Side-chain replacements in a minibinder against SdhE

The binder covered a surface of the bacterial FAD assembly factor SdhE formed by helices, their adjoining loops and the C-terminal tail. This surface mixes exposed hydrophobic side chains with charged and polar ones, and the 94-residue minibinder met it with its second and third helices. All structures and effects described here came from computed predictions of the interface, not from measurement.

Target sequence: MTTEAELNRLKWQCRRGMLELDLFLQNFLEGSYNKLPQKDQGLFAELLSNTDQDLYAWLTGQEEPSNEAFKRMVKLIRQQPKTIF

Starting binder sequence: SVVDEIERLMVEAVRLQRSGDRAGAQAVMRRVRERIRDIARRHMSEADKLEAQKIYLGFAYKVFFGKGKSLEPTPAERRDMRAMRDLLRRVLAQ

Structure prediction before any mutation:
Amino acid sequence: MTTEAELNRLKWQCRRGMLELDLFLQNFLEGSYNKLPQKDQGLFAELLSNTDQDLYAWLTGQEEPSNEAFKRMVKLIRQQPKTIF
Amino acid sequence: SVVDEIERLMVEAVRLQRSGDRAGAQAVMRRVRERIRDIARRHMSEADKLEAQKIYLGFAYKVFFGKGKSLEPTPAERRDMRAMRDLLRRVLAQ
């Protein structure tokens, strides 16, 4: 179970300063993160250590990560029900 | 029209980014997203919202990370603009 302190840290890490990226990550954190198995919650947190350019390219579908675990996580984020609109 | 305004803003974002004003380009893209969201709330199905998202994100990626050097939109960016215009005209005509 994710603590309040851990959730606040993740909220801060999801603020990348690019609108599109911020919305994608924040929507996922708000709507999907708590429903993930603990392993995948850790994977999401790890994904946030990548650069803004990499995250942007992956989440918009322009490129795929080479890391297979990240590929699965990016797919989950792209498939979230809420759009940026 | 609102469709013309959105297209004008998309062109402005390209010009700002390629003239070195990334913060300005980001601000203009925020306005683009807000204008599309206002239309989406009233006029778009979930499928339409996903289509609009794909077009918007592809365009924004090209603006901020693409290889375009000119202050004018590239052919790929113009294709995104036409796709967005066509989508918006269709949903507003319903």
């Amino acid at each position: 179970m994710t603590t309040e302190a851990e959730l606040n840290r993740l909220k801060w890490q999801c603020r990348r300063g690019m609108l599109e990226l911020d919305l994608f990550l924040q929507n996922f954190l708000e709507g999907s993160y708590n429903k993930l198995p603990q392993k995948d919650q850790g994977l999401f947190a790890e994904l946030l250590s990548n650069t803004d350019q990499d995250l942007y390219a992956w989440l918009t579908g322009q490129e795929e990560p080479s890391n297979e675990a990240f590929k699965r996580m990016v797919k989950l984020i792209r498939q979230q029900p809420k759009t940026i609109f | 029209s609102v469709v013309d305004e959105i297209e004008r803003l998309m062109v402005e974002a390209v010009r700002l980014q390629r003239s070195g004003d990334r913060a300005g380009a980001q601000a203009v893209m925020r306005r683009v997203r807000e204008r599309i969201r206002d239309i989406a709330r009233r006029h778009m199905s979930e499928a339409d919202k996903l289509e609009a998202q794909k077009i918007y994100l592809g365009f924004a990626y090209k603006v901020f990370f693409g290889k375009g050097k000119s202050l004018e939109p590239t052919p790929a960016e113009r294709r995104d603009m036409r796709a967005m215009r066509d989508l918006l005209r269709r949903v507003l005509a319903q």

Each mutant was made from the current lead, initially the starting design, and compared with it. Replacements always refer to the binder.

The first mutant combined R33K and Q53F. Binder R33 had rested on target L19, L23 and F85, binder Q53 on target F24, T83, I84 and F85, and both had hydrogen-bonded to the I84 backbone. Computed binding went down sharply. The new side chains still lay against the tail, but neither bonded to its backbone, suggesting that nonpolar contact alone was a poor substitute.

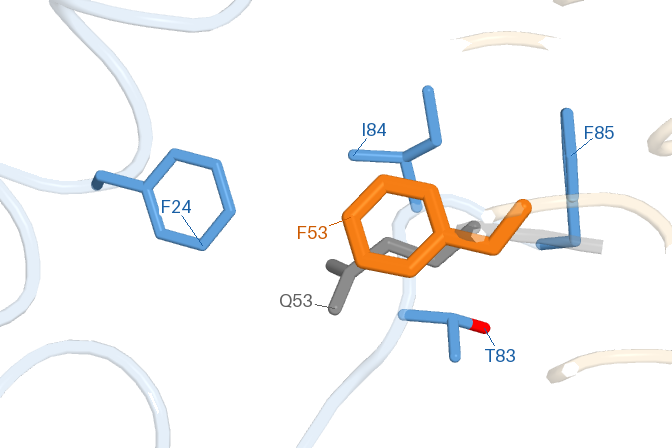
Q53F beside target F24, T83, I84 and F85, with the old side chain gray, the new one orange and target residues blue. Here and below, any dashes link polar atoms that lie close in one sampled model; a bond that most other predictions lack is treated as absent in the text.

Y61K and F64T replaced aromatic residues that had touched target Y56, A57 and Q62, and target M18, respectively. The modelled interaction got weaker. The lysine lost A57 and the threonine hardly reached M18, so either could have cost useful nonpolar surface.

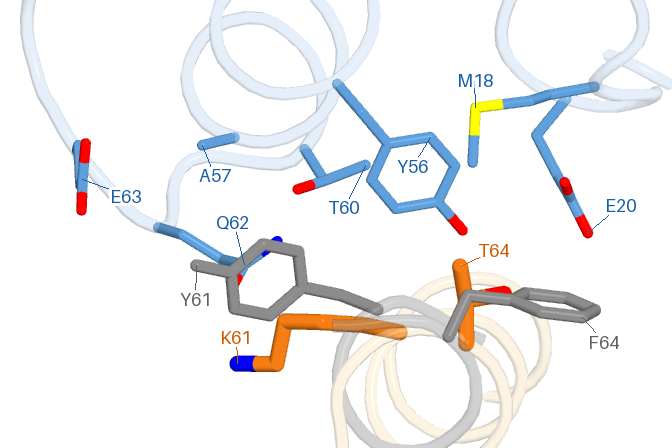
Y61K and F64T with target M18, Y56, A57 and Q62.

Q53K was paired with Y56F. Like the glutamine, binder Y56 had lain against target I84 and F85, and it also hydrogen-bonded to target E20. This mutant was predicted to bind much worse. Phenylalanine kept the packing but lacked the hydroxyl for E20, while lysine gave up F24, T83 and the I84 backbone bond. Either polar loss may have mattered.

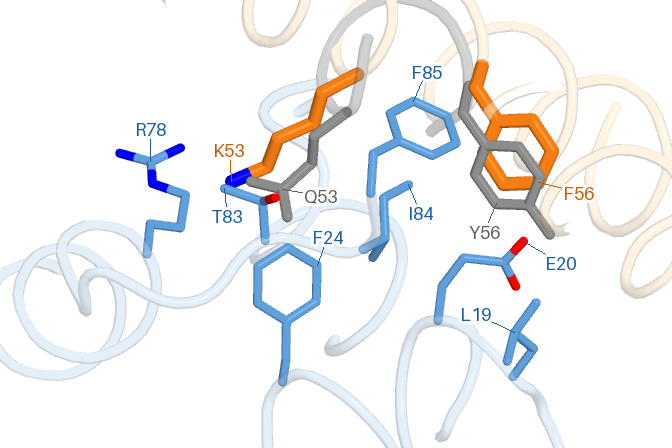
Q53K and Y56F with target E20, F24, T83, I84 and F85.

In A60S with F65P, the alanine had only grazed target E20 and Y56, whereas the phenylalanine had covered target M18, Q53 and Y56. Predicted affinity fell. Serine formed hydrogen bonds to target E20 and Y56, but proline made no lasting contact. Losing the ring and putting proline into a helix probably outweighed any gain.

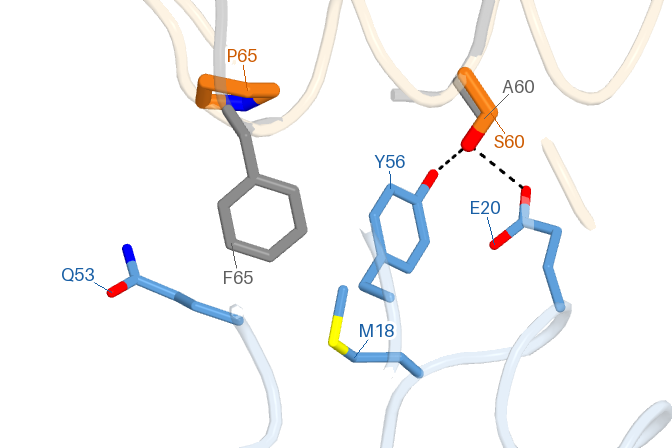
A60S and F65P with target M18, E20, Q53 and Y56.

Q53E alone exchanged the amide lying against target F24 and the tail for a carboxylate. It was predicted to be beneficial, and the mutant became the current lead. Glutamate touched only I84, retaining the backbone bond, so more packing was not the explanation. A negative charge may have suited the neighbourhood of target K82, which binder K49 now approached, although no salt bridge appeared in this structure.

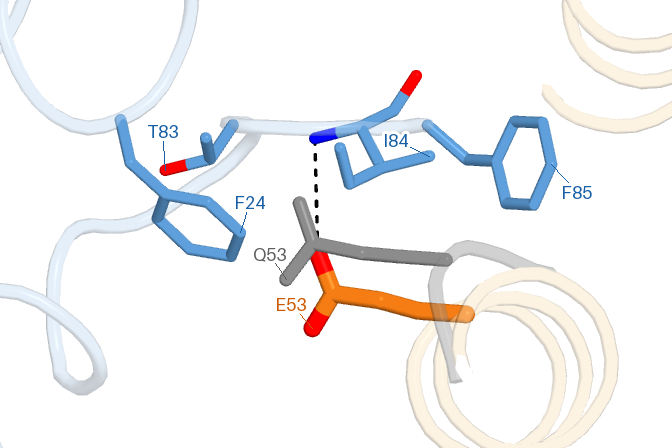
Q53E with target F24, T83, I84 and F85.

E53Q with L57H removed that glutamate from target I84 and replaced a leucine that had touched target E20, F24, T60 and I84. Computed binding went down. Glutamine regained T83 and F85, but histidine kept only F24 and T60. The lost charge and the more polar residue at 57 were both plausible causes.

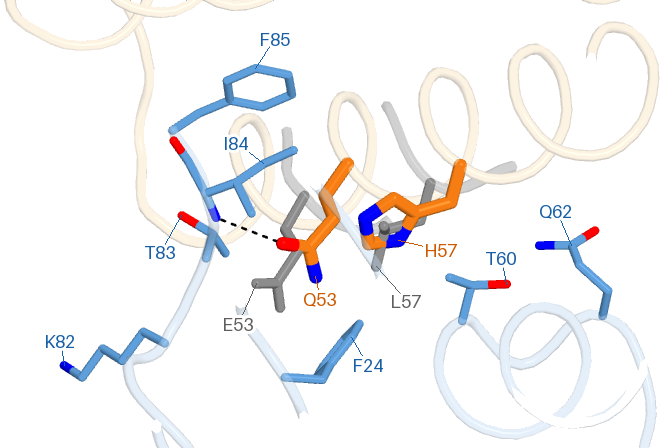
L57H and E53Q with target F24, T60, T83, I84 and F85.

E53I and L57I altered the same positions, which had shared target I84. The modelled interaction became far weaker. Binder I53 touched only F85, with no backbone bond, and binder I57 reached target Y56 but left E20 and F24. Branching close to the backbone may have fitted poorly, and the negative charge was again absent.

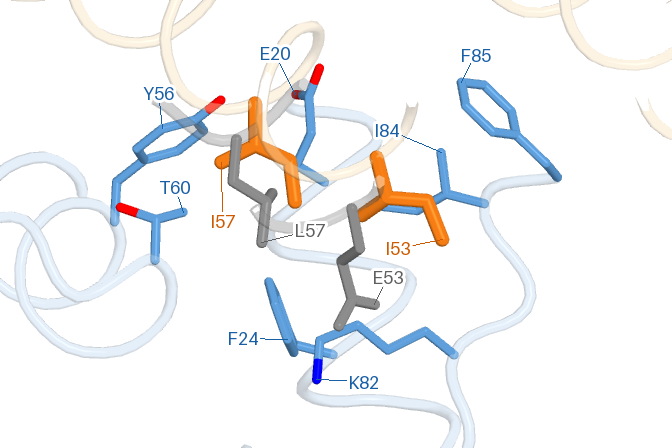
L57I and E53I with target E20, F24, Y56, T60, I84 and F85.

A52L enlarged an alanine lying against target F85 and was predicted to be deleterious. Leucine still touched F85, but binder E53 lost its bond to the I84 backbone. The extra bulk may have nudged the tail out of position.

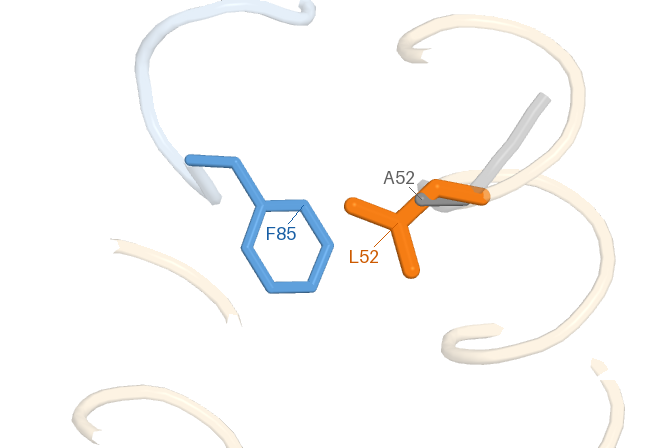
A52L with target F85.

Y61R replaced a tyrosine that rested on target Y56, A57 and Q62 and, in the current lead, hydrogen-bonded to target E63. Predicted affinity fell steeply. Arginine formed a salt bridge with E63 and a hydrogen bond to Q62, yet it lost A57, as lysine had. The site seemed to favor a flat ring over a flexible cation, even with an acidic partner nearby.

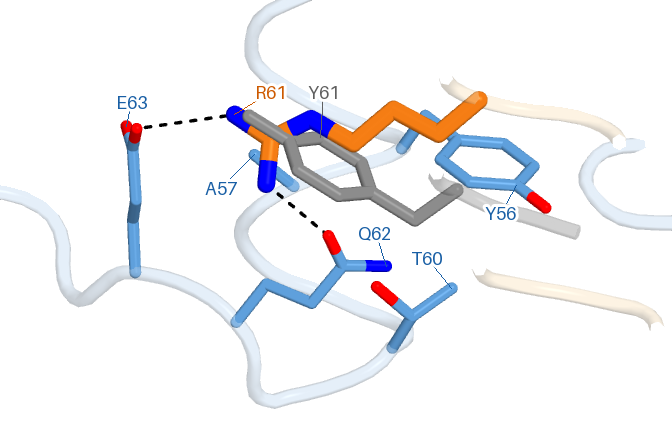
Y61R with target Y56, A57, Q62 and E63.

R30L changed an arginine whose contact was with target L19. Computed binding dropped greatly. Leucine also touched L19, while neighbouring binder R33 lost target L23 and its bond to the I84 backbone. The effect may have been indirect, and the contacts did not readily explain its size.

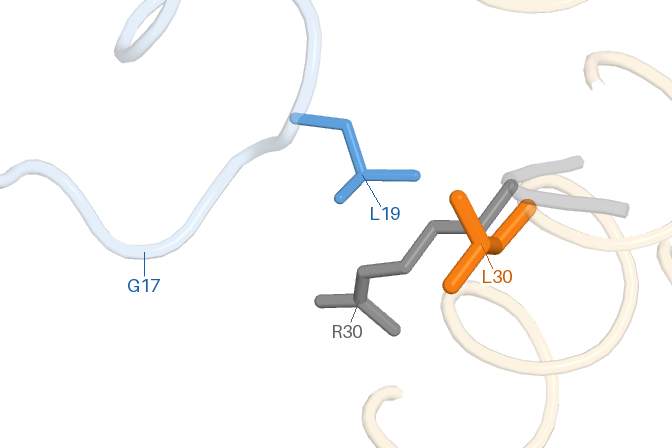
R30L with target G17 and L19.

A60V enlarged the alanine that had scarcely reached target E20 and Y56. The modelled interaction got stronger, and this mutant, retaining E53, became the current lead. Valine made firm contact with both residues, probably filling a small gap. At the tail, binder R33 gained a bond to the T83 backbone and binder R37 met I84 and F85, although binder E53 lost its backbone bond.

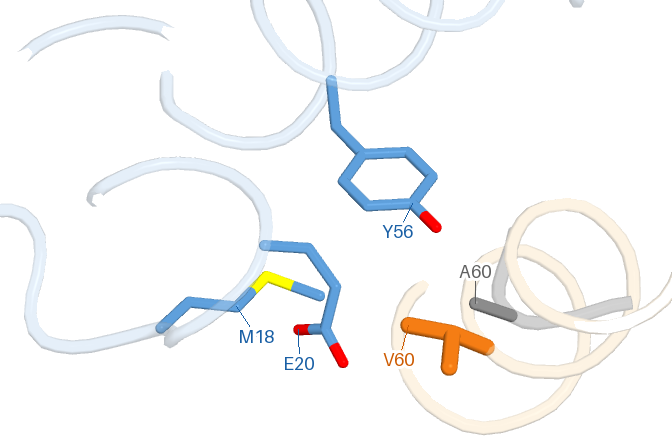
A60V with target M18, E20 and Y56.

E53Q was then made alone, at a glutamate now touching target K82 and I84. The mutant was predicted to bind worse. Glutamine made broader contact, with F24, T83, I84 and F85, and bonded to the I84 backbone, but it left K82. Charge therefore appeared to count for more here than contact area.

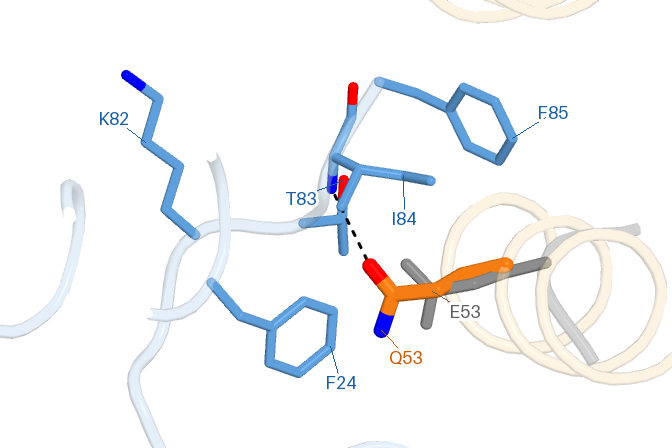
E53Q with target F24, K82, T83, I84 and F85.

E53M and F65Q replaced the glutamate beside target K82 and I84 and the ring covering target M18, D52, Q53 and Y56. The pair was predicted to be strongly deleterious. Methionine touched I84 and F85, glutamine kept only target Y56, and binder R33 lost its bonds to the tail. Both ends of the interface had probably suffered.

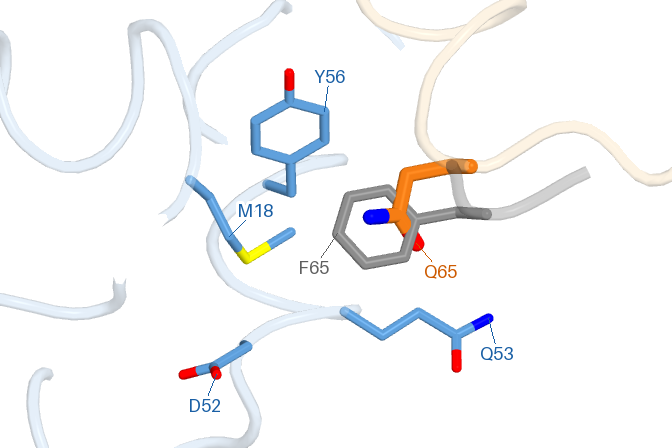
F65Q with target M18, D52, Q53 and Y56.

Q26N and R33Q shortened two side chains. Binder Q26 had bonded to the backbone of target G17, while R33 had touched target L19, I84 and F85 and bonded to the T83 and I84 backbone. Computed binding went far down. Asparagine preserved the G17 bond, but glutamine kept only L19 and the I84 bond. This pointed to the loss of arginine's reach and multiple donors, though neither replacement was isolated.

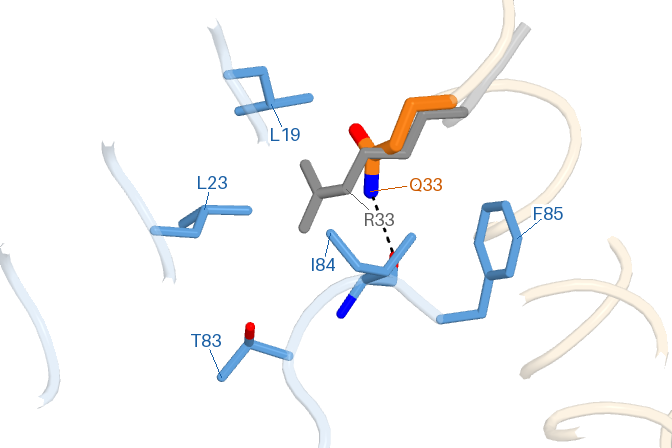
R33Q with target L19, T83, I84 and F85.

A52V added two methyl groups to the alanine against target F85. Predicted affinity fell. Valine kept that contact, but binder E53 shifted from I84 to F85. As with leucine, there seemed to be little room for a larger residue.

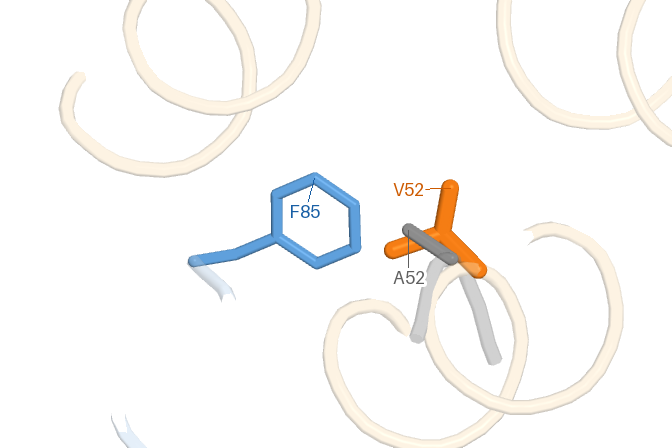
A52V with target F85.

I36L and E53K changed an isoleucine on target F85 and the glutamate beside target K82 and I84. The modelled interaction got much weaker. Leucine kept F85, and lysine moved to F85 and bonded to its backbone, while binder R33 lost its bonds to the tail. Reversing the charge near K82 was the likelier cause, although I36L may have contributed.

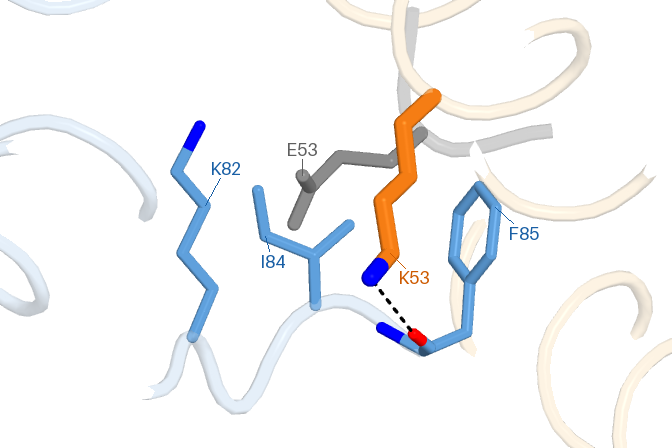
E53K with target K82, I84 and F85.

Q26H and L57F replaced the glutamine bonded to the target G17 backbone and the leucine among target E20, F24, Y56, T60 and I84. This mutant was predicted to bind better and became the current lead, carrying both replacements alongside E53 and V60. Histidine exchanged the G17 bond for contact with M18, which binder F64 no longer touched. Phenylalanine kept the leucine's partners and added packing against target Y56. The larger ring may have filled the site better, but the credit could not be divided.

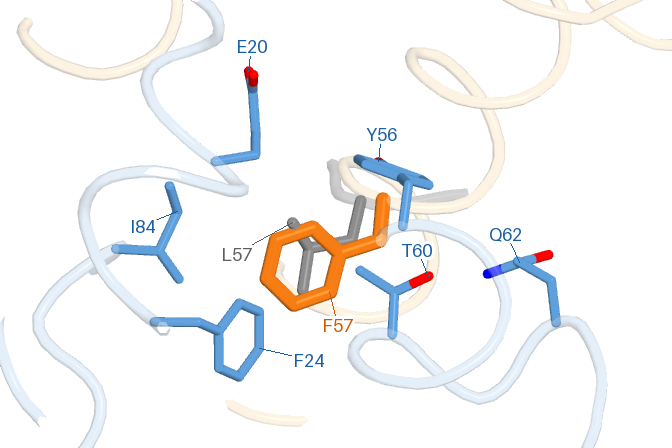
L57F with target E20, F24, Y56, T60 and I84.

E53Q was combined with G58S. The glutamate now formed a salt bridge with target K82 as well as touching I84, and the glycine only brushed target Q62. Computed binding went down. Serine remained just as marginal, while glutamine traded K82 for contacts along T83, I84 and F85, making the lost salt bridge the more likely cause.

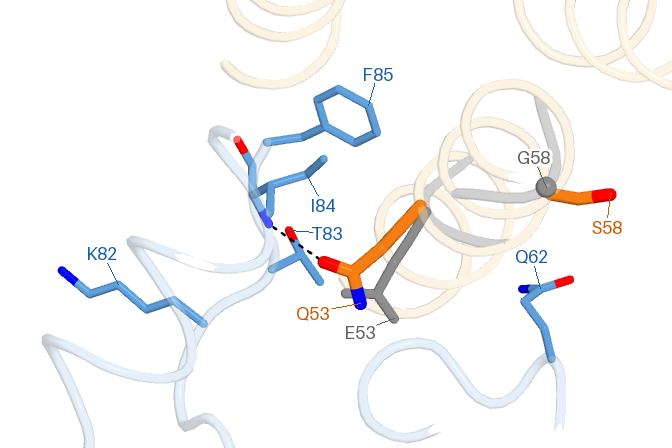
E53Q and G58S with target Q62, K82, T83, I84 and F85.

E53Q alone replaced the same glutamate, paired with target K82 and touching I84. The modelled interaction again got weaker, so G58S was not needed for a decline. Glutamine bonded to the I84 backbone, but the salt bridge disappeared, as did the bonds from binder R33 to target T83 and from binder Y56 to target E20. The charge may have helped to hold the wider interface in place.

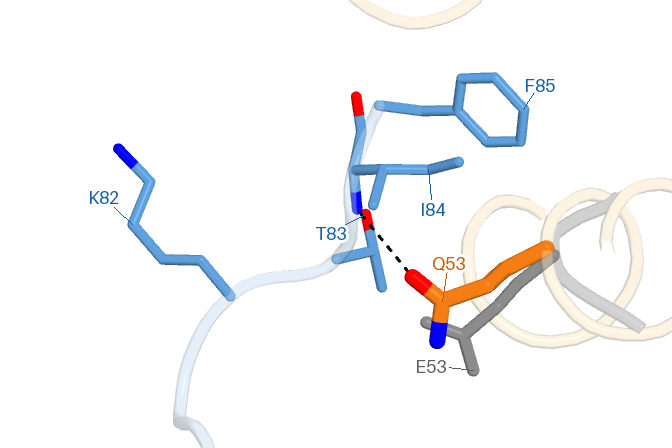
E53Q with target K82, T83, I84 and F85.

The best design carried Q26H, Q53E, L57F and A60V. It was predicted to bind far better than the starting design, and its interface was modelled with confidence.

Final binder sequence: SVVDEIERLMVEAVRLQRSGDRAGAHAVMRRVRERIRDIARRHMSEADKLEAEKIYFGFVYKVFFGKGKSLEPTPAERRDMRAMRDLLRRVLAQ

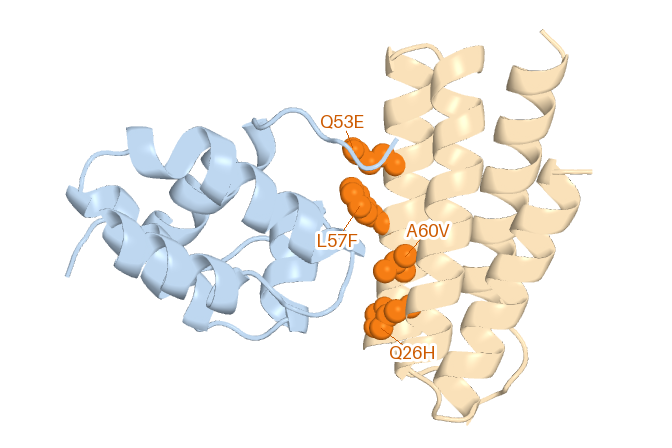
The whole final complex, with the target pale blue, the binder pale orange and the side chains that differ from the start as orange spheres.

The predictions favored a binder that held the SdhE tail through both charge and shape. Glutamate at binder position 53, facing target K82, was the best-supported preference, since glutamine fared worse in every direct comparison and all mutants with hydrophobic or basic residues there declined. Arginine at 33 bonded to the backbone of target T83 and I84, and tyrosine at 56 bonded to target E20, although both were replaced only in double mutants. Target F85 lay among binder I36, R37, A40, A52 and Y56, and position 52 did best when it stayed small.

Across the rest of the surface, the predictions favored valine at binder position 60 against target E20 and Y56, tyrosine at 61 over target Y56 and A57, and arginine rather than leucine at 30 beside target L19. Evidence from paired replacements also supported phenylalanine at 57 near target F24, histidine at 26 on target M18, and phenylalanine at 65 across target M18 and Y56. The changes to avoid, on these predictions, were removing the acid at 53, crowding position 52, shortening the arginines at 30 and 33, and giving up the rings at 61 and 65, even in exchange for new polar bonds.